# Mutational analysis of a minibinder against PAB1135

The target was the RNA-binding protein PAB1135 from Pyrococcus abyssi.

Target sequence: MAGKLQAHNIRIRTFIHATEDPEKVLEALETLFPEEISPKDVEFEVIETEGYFGNPILVVDAEIKHSRNIRKFLENLRGLLSKEDRKYLWEHAEEKVDETGTFYIRFDKQKAYLGEVKVSEGEDVIHVRIKVKAFPMKKEAVVKAVREWLEGED

Starting binder sequence: MSEEVEEALRRAREKGRRILVSILEELEEKAEEMRRSGDDKKDDKQLQFIEKVIEVFLKSLNEKQ

In silico complex, binder last:
């Protein structure tokens, strides 16, 4: 329990804009996935949508639902976070957990393309949404679980 | 193009680009679905964009041999 974060699922989402190199976006997404998770165990979806001016955008969505793979993803992600980013997420955990118990992290997409995992509050990001399991299922318990996970050792 | 896509998927699997394989399969399925649904002019821009992304991935796989 201590230092482990349990979740119902993890959703990873990013966008391919018409002005972007699709290969770079895919490489950025790949930076977040440990090799230990088989892609056949990840549910990928592509959703077409439009930007504000009607320009086409592709949403790339990945969902991890099996508890073993959720554990692998979260342990890998924690190991990729710098001490600075762990502190930042710890300090802002209350605002990054919503009323449903979902913990939200955004990562710099360009730095992810370069192989670096860096928390970002900018526009060009990869979204990670972790639907946390906690008892009781209340925001306070979820925030506590997230903070304990961020304090845990790799 | 079905043959070309099949060959690209085979090459991607050999290179261990498994996430690319999954995304390319989703893109091709979506493109086929949009082609089958026909003449919605709104969908033409989206289909063209999907086809361009597929082309970029296919070209990348062929060049990295």
């Amino acid at each position: 329990m201590a230092g482990k974060l349990q979740a119902h699922n993890i959703r990873i989402r990013t966008f391919i804009h018409a002005t972007e190199d699709p290969e770079k976006v895919l490489e950025a997404l790949e930076t977040l996935f440990p090799e230990e998770i088989s892609p056949k165990d990840v549910e990928f979806e592509v959703i077409e949508t439009e930007g504000y001016f009607g320009n086409p955008i592709l949403v790339v969505d990945a969902e991890i639902k099996h508890s073993r793979n959720i554990r692998k993803f979260l342990e890998n992600l924690r190991g990729l976070l710098s001490k600075e980013d762990r502190k930042y997420l710890w300090e802002h955990a209350e605002e990054k957990v919503d009323e449903t118990g979902t913990f939200y992290i955004r990562f710099d997409k360009q730095k992810a393309y370069l192989g670096e995992v860096k928390v970002s509050e900018g526009e060009d990001v990869i979204h990670v949404r972790i639907k946390v399991k906690a008892f009781p299922m209340k925001k306070e318990a979820v925030v506590k679980a997230v903070r304990e996970w961020l304090e845990g050792e790799d | 193009m079905s043959e070309e896509v099949e060959e690209a998927l085979r090459r991607a699997r050999e290179k261990g680009r498994r996430i690319l394989v999954s995304i390319l399969e989703e893109l091709e399925e979506k493109a086929e679905e949009m082609r089958r649904s026909g003449d919605d002019k709104k969908d033409d821009k989206q289909l063209q964009f999907i086809e361009k992304v597929i082309e970029v991935f296919l070209k990348s796989l062929n060049e990295k041999q």

All structures and binding outcomes described here were predicted computationally, not measured.

## 1. I23L

The mutation I23L, in binder helix 2, was predicted to leave binding essentially unchanged. Leucine lay against target F44 and V60 as isoleucine had, suggesting that this hydrophobic patch accepted either isomer. The starting design remained the parent, the best design so far and the basis of the next candidate.

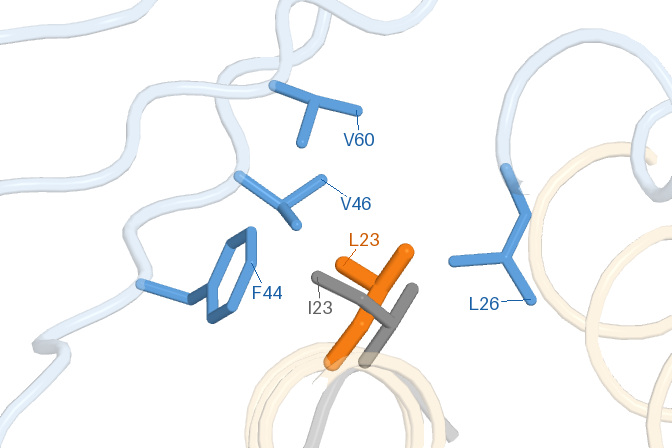
I23L beside target L26, F44, V46 and V60, with the old side chain gray, the new one orange and target residues blue. Only one of the repeated predictions is pictured each time, with dashes for its possible hydrogen bonds; the text follows the consensus of the predictions, so the two can differ.

## 2. Q46N

In helix 3, Q46N was predicted to impair binding. The shorter amide still touched target E48, but binder K30 no longer packed against that glutamate. This loss may have outweighed new contacts from binder R17 and R18 to target E30 and E35, respectively. Glutamine was retained.

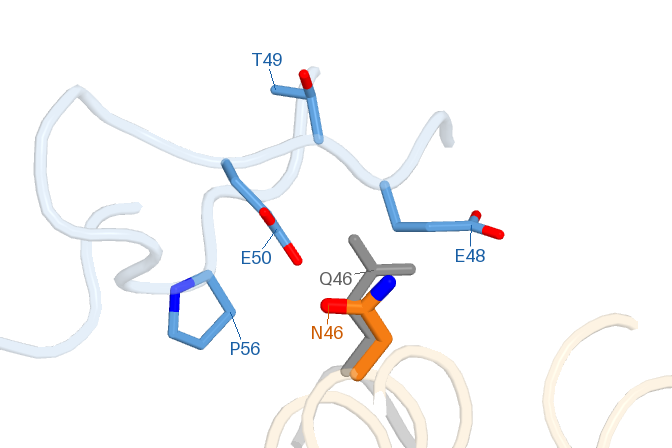
Q46N with target E48, T49, E50 and P56.

## 3. V53I

Predicted binding was impaired by V53I in helix 3. Isoleucine kept valine's contacts with target P22 and L58, and binder K15 gained contacts, but binder L20, E26 and K30 lost packing against target L26, F44 and E48, respectively. The extra bulk may have shifted the binder, and the mutation was dropped.

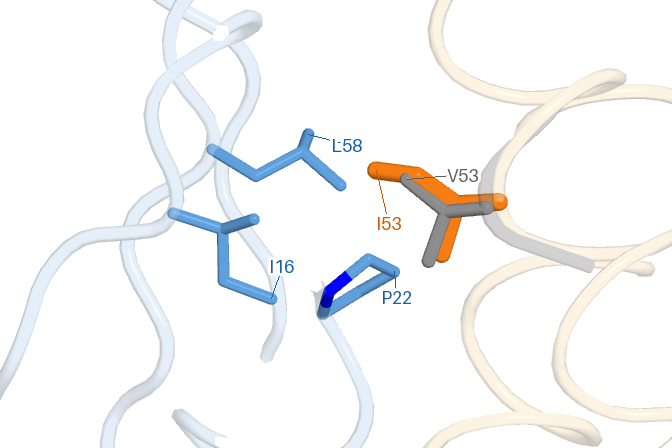
V53I with target I16, P22 and L58.

## 4. K30Y

K30Y, in helix 2, was predicted to impair binding severely. Lysine had rested against target E48 and formed a salt bridge with it, which a neutral aromatic ring cannot do. That was a plausible cause, although the candidate could not be placed reliably on the target. The parent stood.

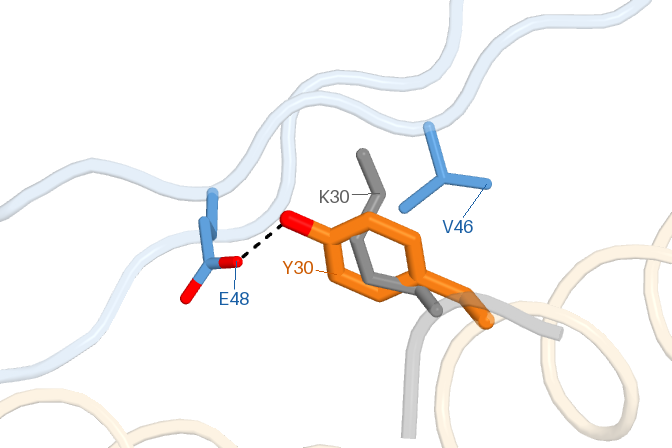
K30Y with target V46 and E48.

## 5. I19V, E26I and V53T

Together, I19V and E26I in helix 2 and V53T in helix 3 were predicted to improve binding. Binder V19 kept contact with target E30, F33 and F44, exchanged P39 for L26 and L29, and hydrogen-bonded to E30 through its backbone. Binder I26 met target F44 and V46, as glutamate had, while T53 stayed against target P22 and L58. Binder K30 gained packing with target V46 and a hydrogen bond to its backbone.

The smaller valine may have let helix 2 settle closer, and isoleucine probably suited a nonpolar surface better than glutamate, but no mutation could be credited separately. This candidate became the parent.

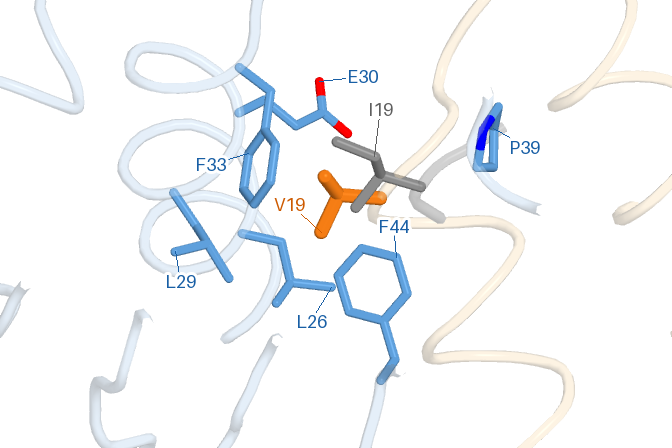
I19V with target L26, L29, E30, F33, P39 and F44.

## 6. R17H, K30L and F49Y

Combining R17H in the loop before helix 2, K30L in helix 2 and F49Y in helix 3 was predicted to impair binding greatly. In the parent, R17 formed salt bridges with target E23, E27 and E30, K30 paired with target E48, and F49 nestled among target I16, H17, A18, P56, I57 and L58. No dependable complex emerged to show which change mattered, and the set was discarded.

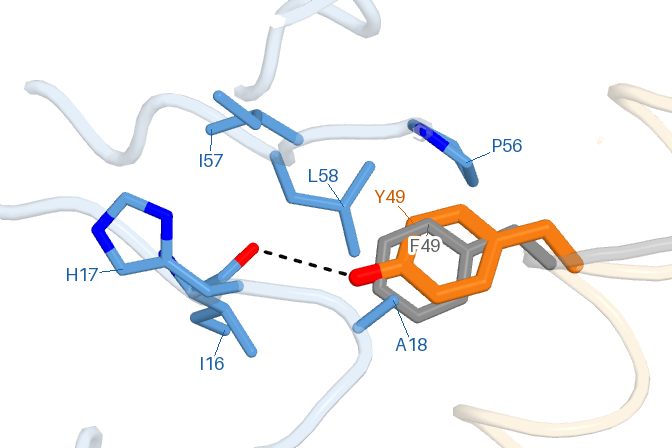
F49Y with target I16, H17, A18, P56, I57 and L58.

## 7. R17N, Q46Y and I50N

The candidate carrying R17N in the loop with Q46Y and I50N in helix 3 showed sharply impaired predicted binding. It lacked the arginine that had paired with the target's glutamates. Binder Q46 and I50 had both touched target E48, and Q46 had hydrogen-bonded to the backbone of target T49. The new binding geometry was too uncertain to separate these effects, and the parent was kept.

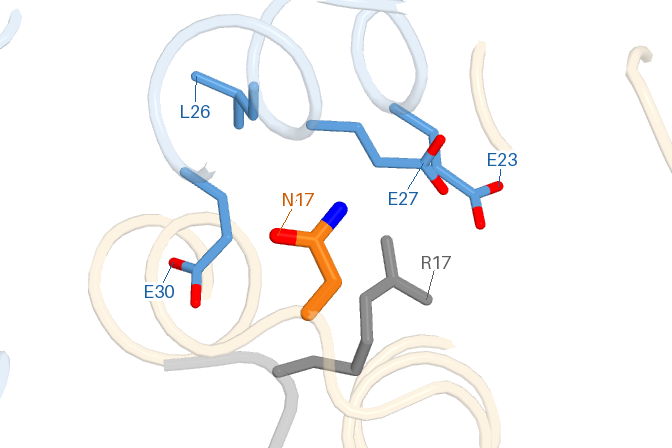
R17N with target E23, L26, E27 and E30.

## 8. K64N

Near the end of helix 3, K64N made no appreciable difference to predicted binding. Lysine had formed salt bridges with target E23 and E27, whereas asparagine found no lasting partner. Such ion pairs near a chain terminus may contribute little. The mutation was not adopted.

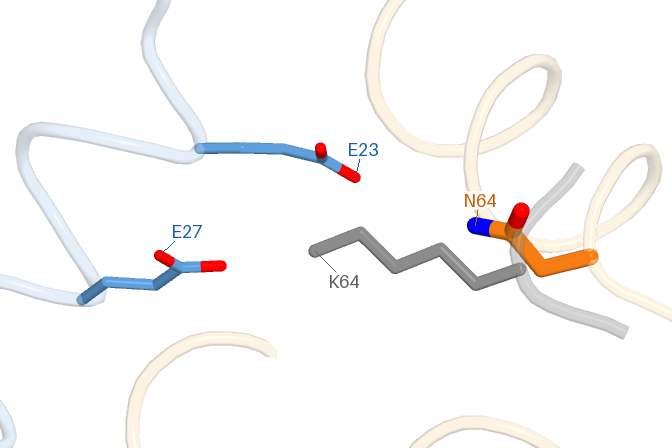
K64N with target E23 and E27.

## 9. K52M

K52M, also in helix 3, was predicted to be neutral. Neither lysine nor methionine engaged the target consistently, so the added hydrophobicity apparently had nothing to act on. The parent was unchanged.

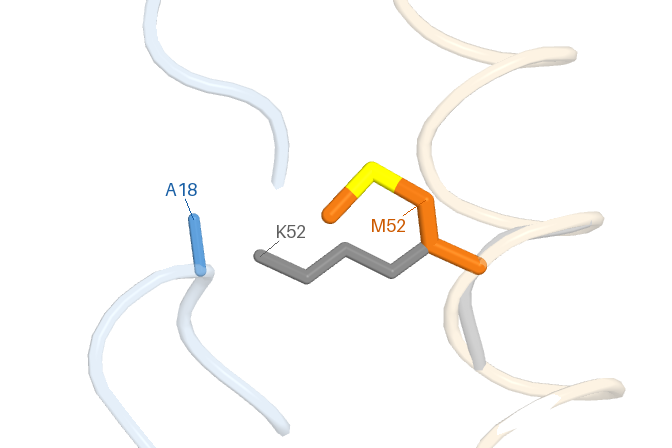
K52M with target A18.

## 10. R17H, L20T and S60A

R17H in the loop, L20T in helix 2 and S60A in helix 3 were jointly predicted to impair binding severely. Besides replacing the arginine, they shortened the binder side chain lying on target L26 and removed the hydroxyl bonded to target E23. Any of these could have contributed, since no trustworthy arrangement of the complex was obtained. None was carried forward.

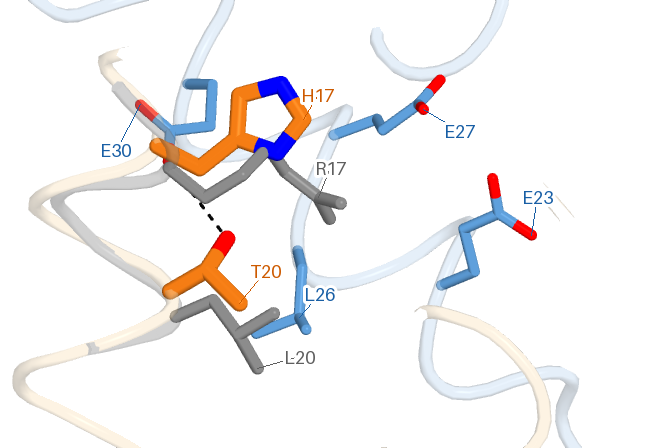
L20T and R17H with target E23, L26, E27 and E30.

## 11. R17N

On its own, the loop mutation R17N was predicted to impair binding greatly. Arginine's salt bridges with target E23, E27 and E30 gave way to glancing contacts, and binder K30 lost its packing against target V46 and E48, despite some gains elsewhere. Asparagine may have been too short to hold the acidic patch, which could also account for candidate 7. Arginine stayed in the parent.

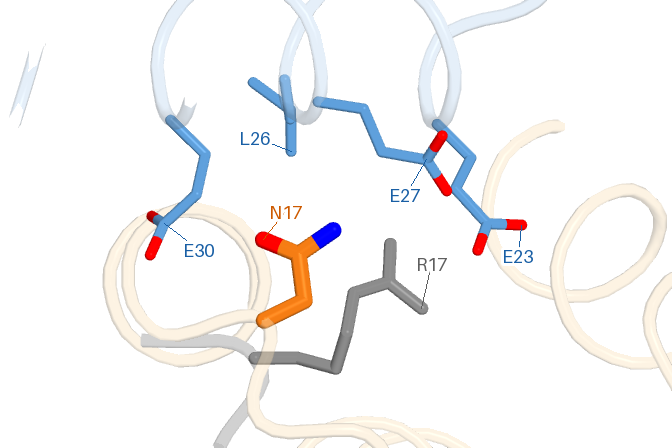
R17N with target E23, L26, E27 and E30.

## 12. I23F, F49H and F57Y

Introducing I23F in helix 2 with F49H and F57Y in helix 3 strongly impaired predicted binding. Binder I23 had fitted against target L26, F44, V46 and V60, F49 against the patch around target I16 and L58, and F57 against target P22, E23 and L26. Added bulk or polarity may have disrupted these largely nonpolar sites, but the modelled complex was too uncertain to tell. The candidate was set aside.

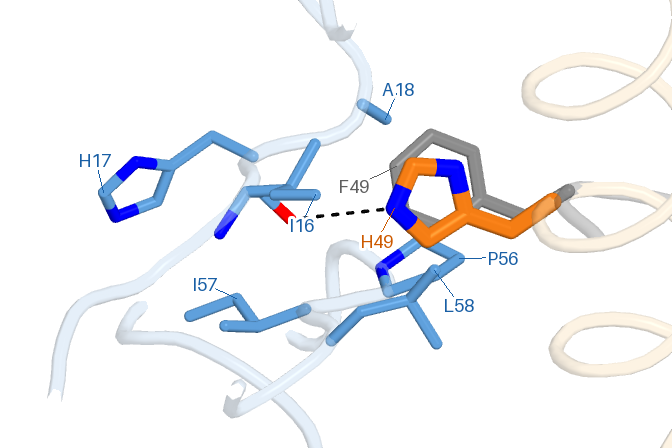
F49H with target I16, H17, A18, P56, I57 and L58.

## 13. F57L

F57L, in helix 3, was predicted to improve binding. Leucine preserved phenylalanine's contacts with target P22, E23 and L26. Meanwhile, binder S60 gained packing against target E23, and binder R18 packed against target E30 and hydrogen-bonded to it through the binder backbone. A smaller side chain may have allowed a closer approach to this target helix. The candidate became the parent.

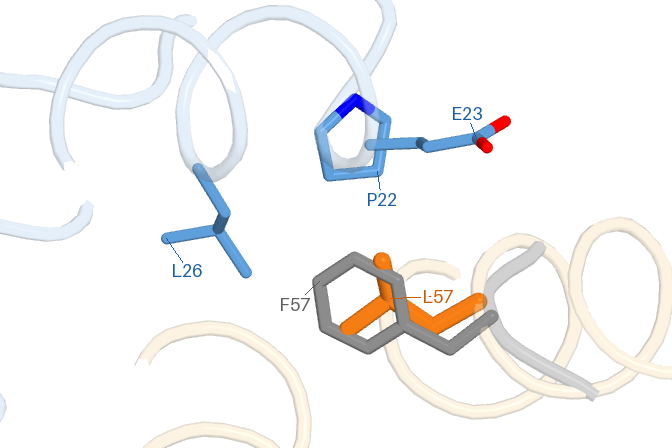
F57L with target P22, E23 and L26.

## 14. V19I, L20I and F49Y

V19I and L20I in helix 2, combined with F49Y in helix 3, were predicted to impair binding. Binder I20 still touched target L26, but position 19 no longer did, and binder R18 lost its interactions with target E30. Binder Y49 hydrogen-bonded to the backbone of target I16, H17 and A18 while giving up packing against I16 and H17. The new hydrogen bonds apparently did not offset the losses, although no single mutation could be blamed. The parent was retained.

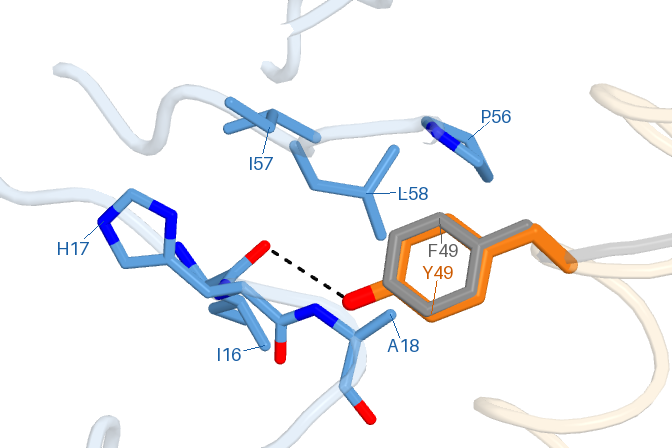
F49Y with target I16, H17, A18, P56, I57 and L58.

## 15. R17H

Made alone, the loop mutation R17H improved predicted binding. Arginine's salt bridges with target E23 and E27 were replaced by a hydrogen bond and packing with E27, and binder K64 gained packing against target E23. Histidine's ring may have offered a snug contact that asparagine could not, making a full positive charge unnecessary.

The result pointed to the accompanying mutations as the problem in candidates 6 and 10, although those also lacked F57L. R17H was carried into the parent.

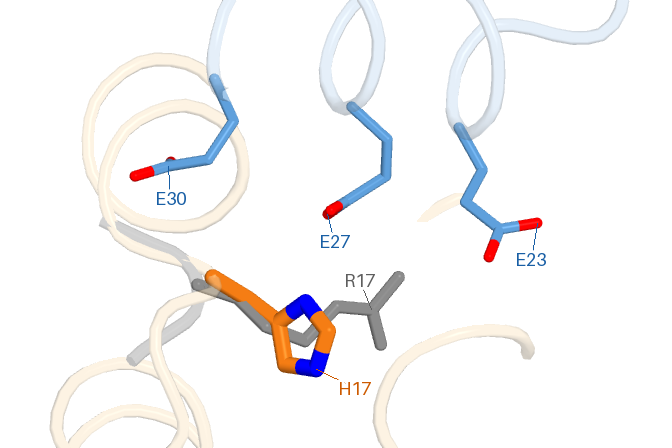
R17H with target E23, E27 and E30.

## 16. Q46F

With Q46F in helix 3, predicted binding stayed about level. Phenylalanine kept contact with target E48 and P56 and spread onto T49 and E50, but gave up glutamine's hydrogen bond to the T49 backbone. Gain and loss may have cancelled, and the mutation was not kept.

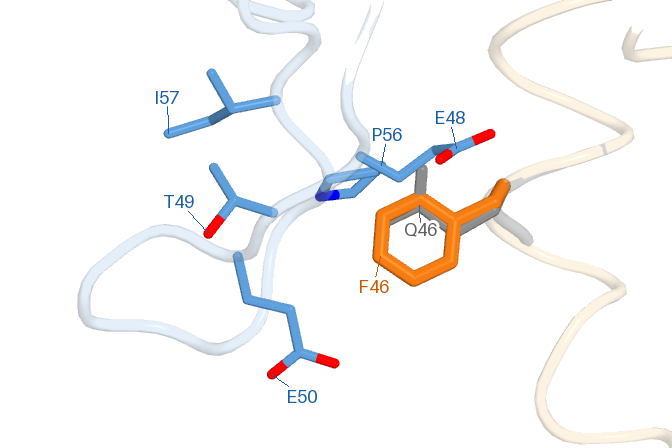
Q46F with target E48, T49, E50, P56 and I57.

## The final design and the target's preferences

Candidate 15 was the best overall, carrying R17H, I19V, E26I, V53T and F57L. Its predicted binding was far better than that of the starting design, and its interface was modelled with confidence.

Final binder sequence: MSEEVEEALRRAREKGHRVLVSILEILEEKAEEMRRSGDDKKDDKQLQFIEKTIEVLLKSLNEKQ

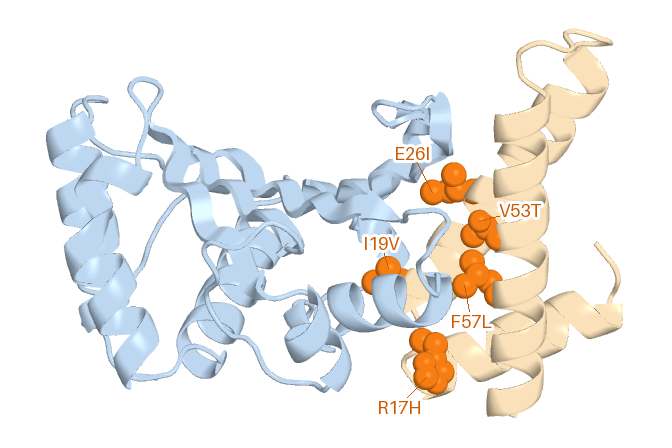
The final complex, with the target pale blue, the binder pale orange and side chains that differ from the start as orange spheres.

The predictions favored a hydrophobic face of mostly modest side chains. On helix 2, binder V19, L20, I23 and I26 covered target L26, F33, F44 and V46, with leucine equally acceptable at position 23. On helix 3, binder F49 occupied the patch around target I16 and P56, T53 met target P22 and L58, and L57 met target P22 and L26. Leucine was preferred to phenylalanine at binder position 57, whereas V19, I26 and T53 were supported only as a group.

Around this face, the predictions favored polar partners for the target's glutamates: histidine at binder position 17 for E27, arginine at 18 for E30, and lysine at 30 for E48, although position 18 was never varied. Mutations at binder positions 52 and 64 mattered little. The substitutions to avoid were asparagine at 17 or 46, tyrosine at 30 and isoleucine at 53. More polar rings at 49 appeared only in unfavorable combinations, leaving phenylalanine the best-supported choice there.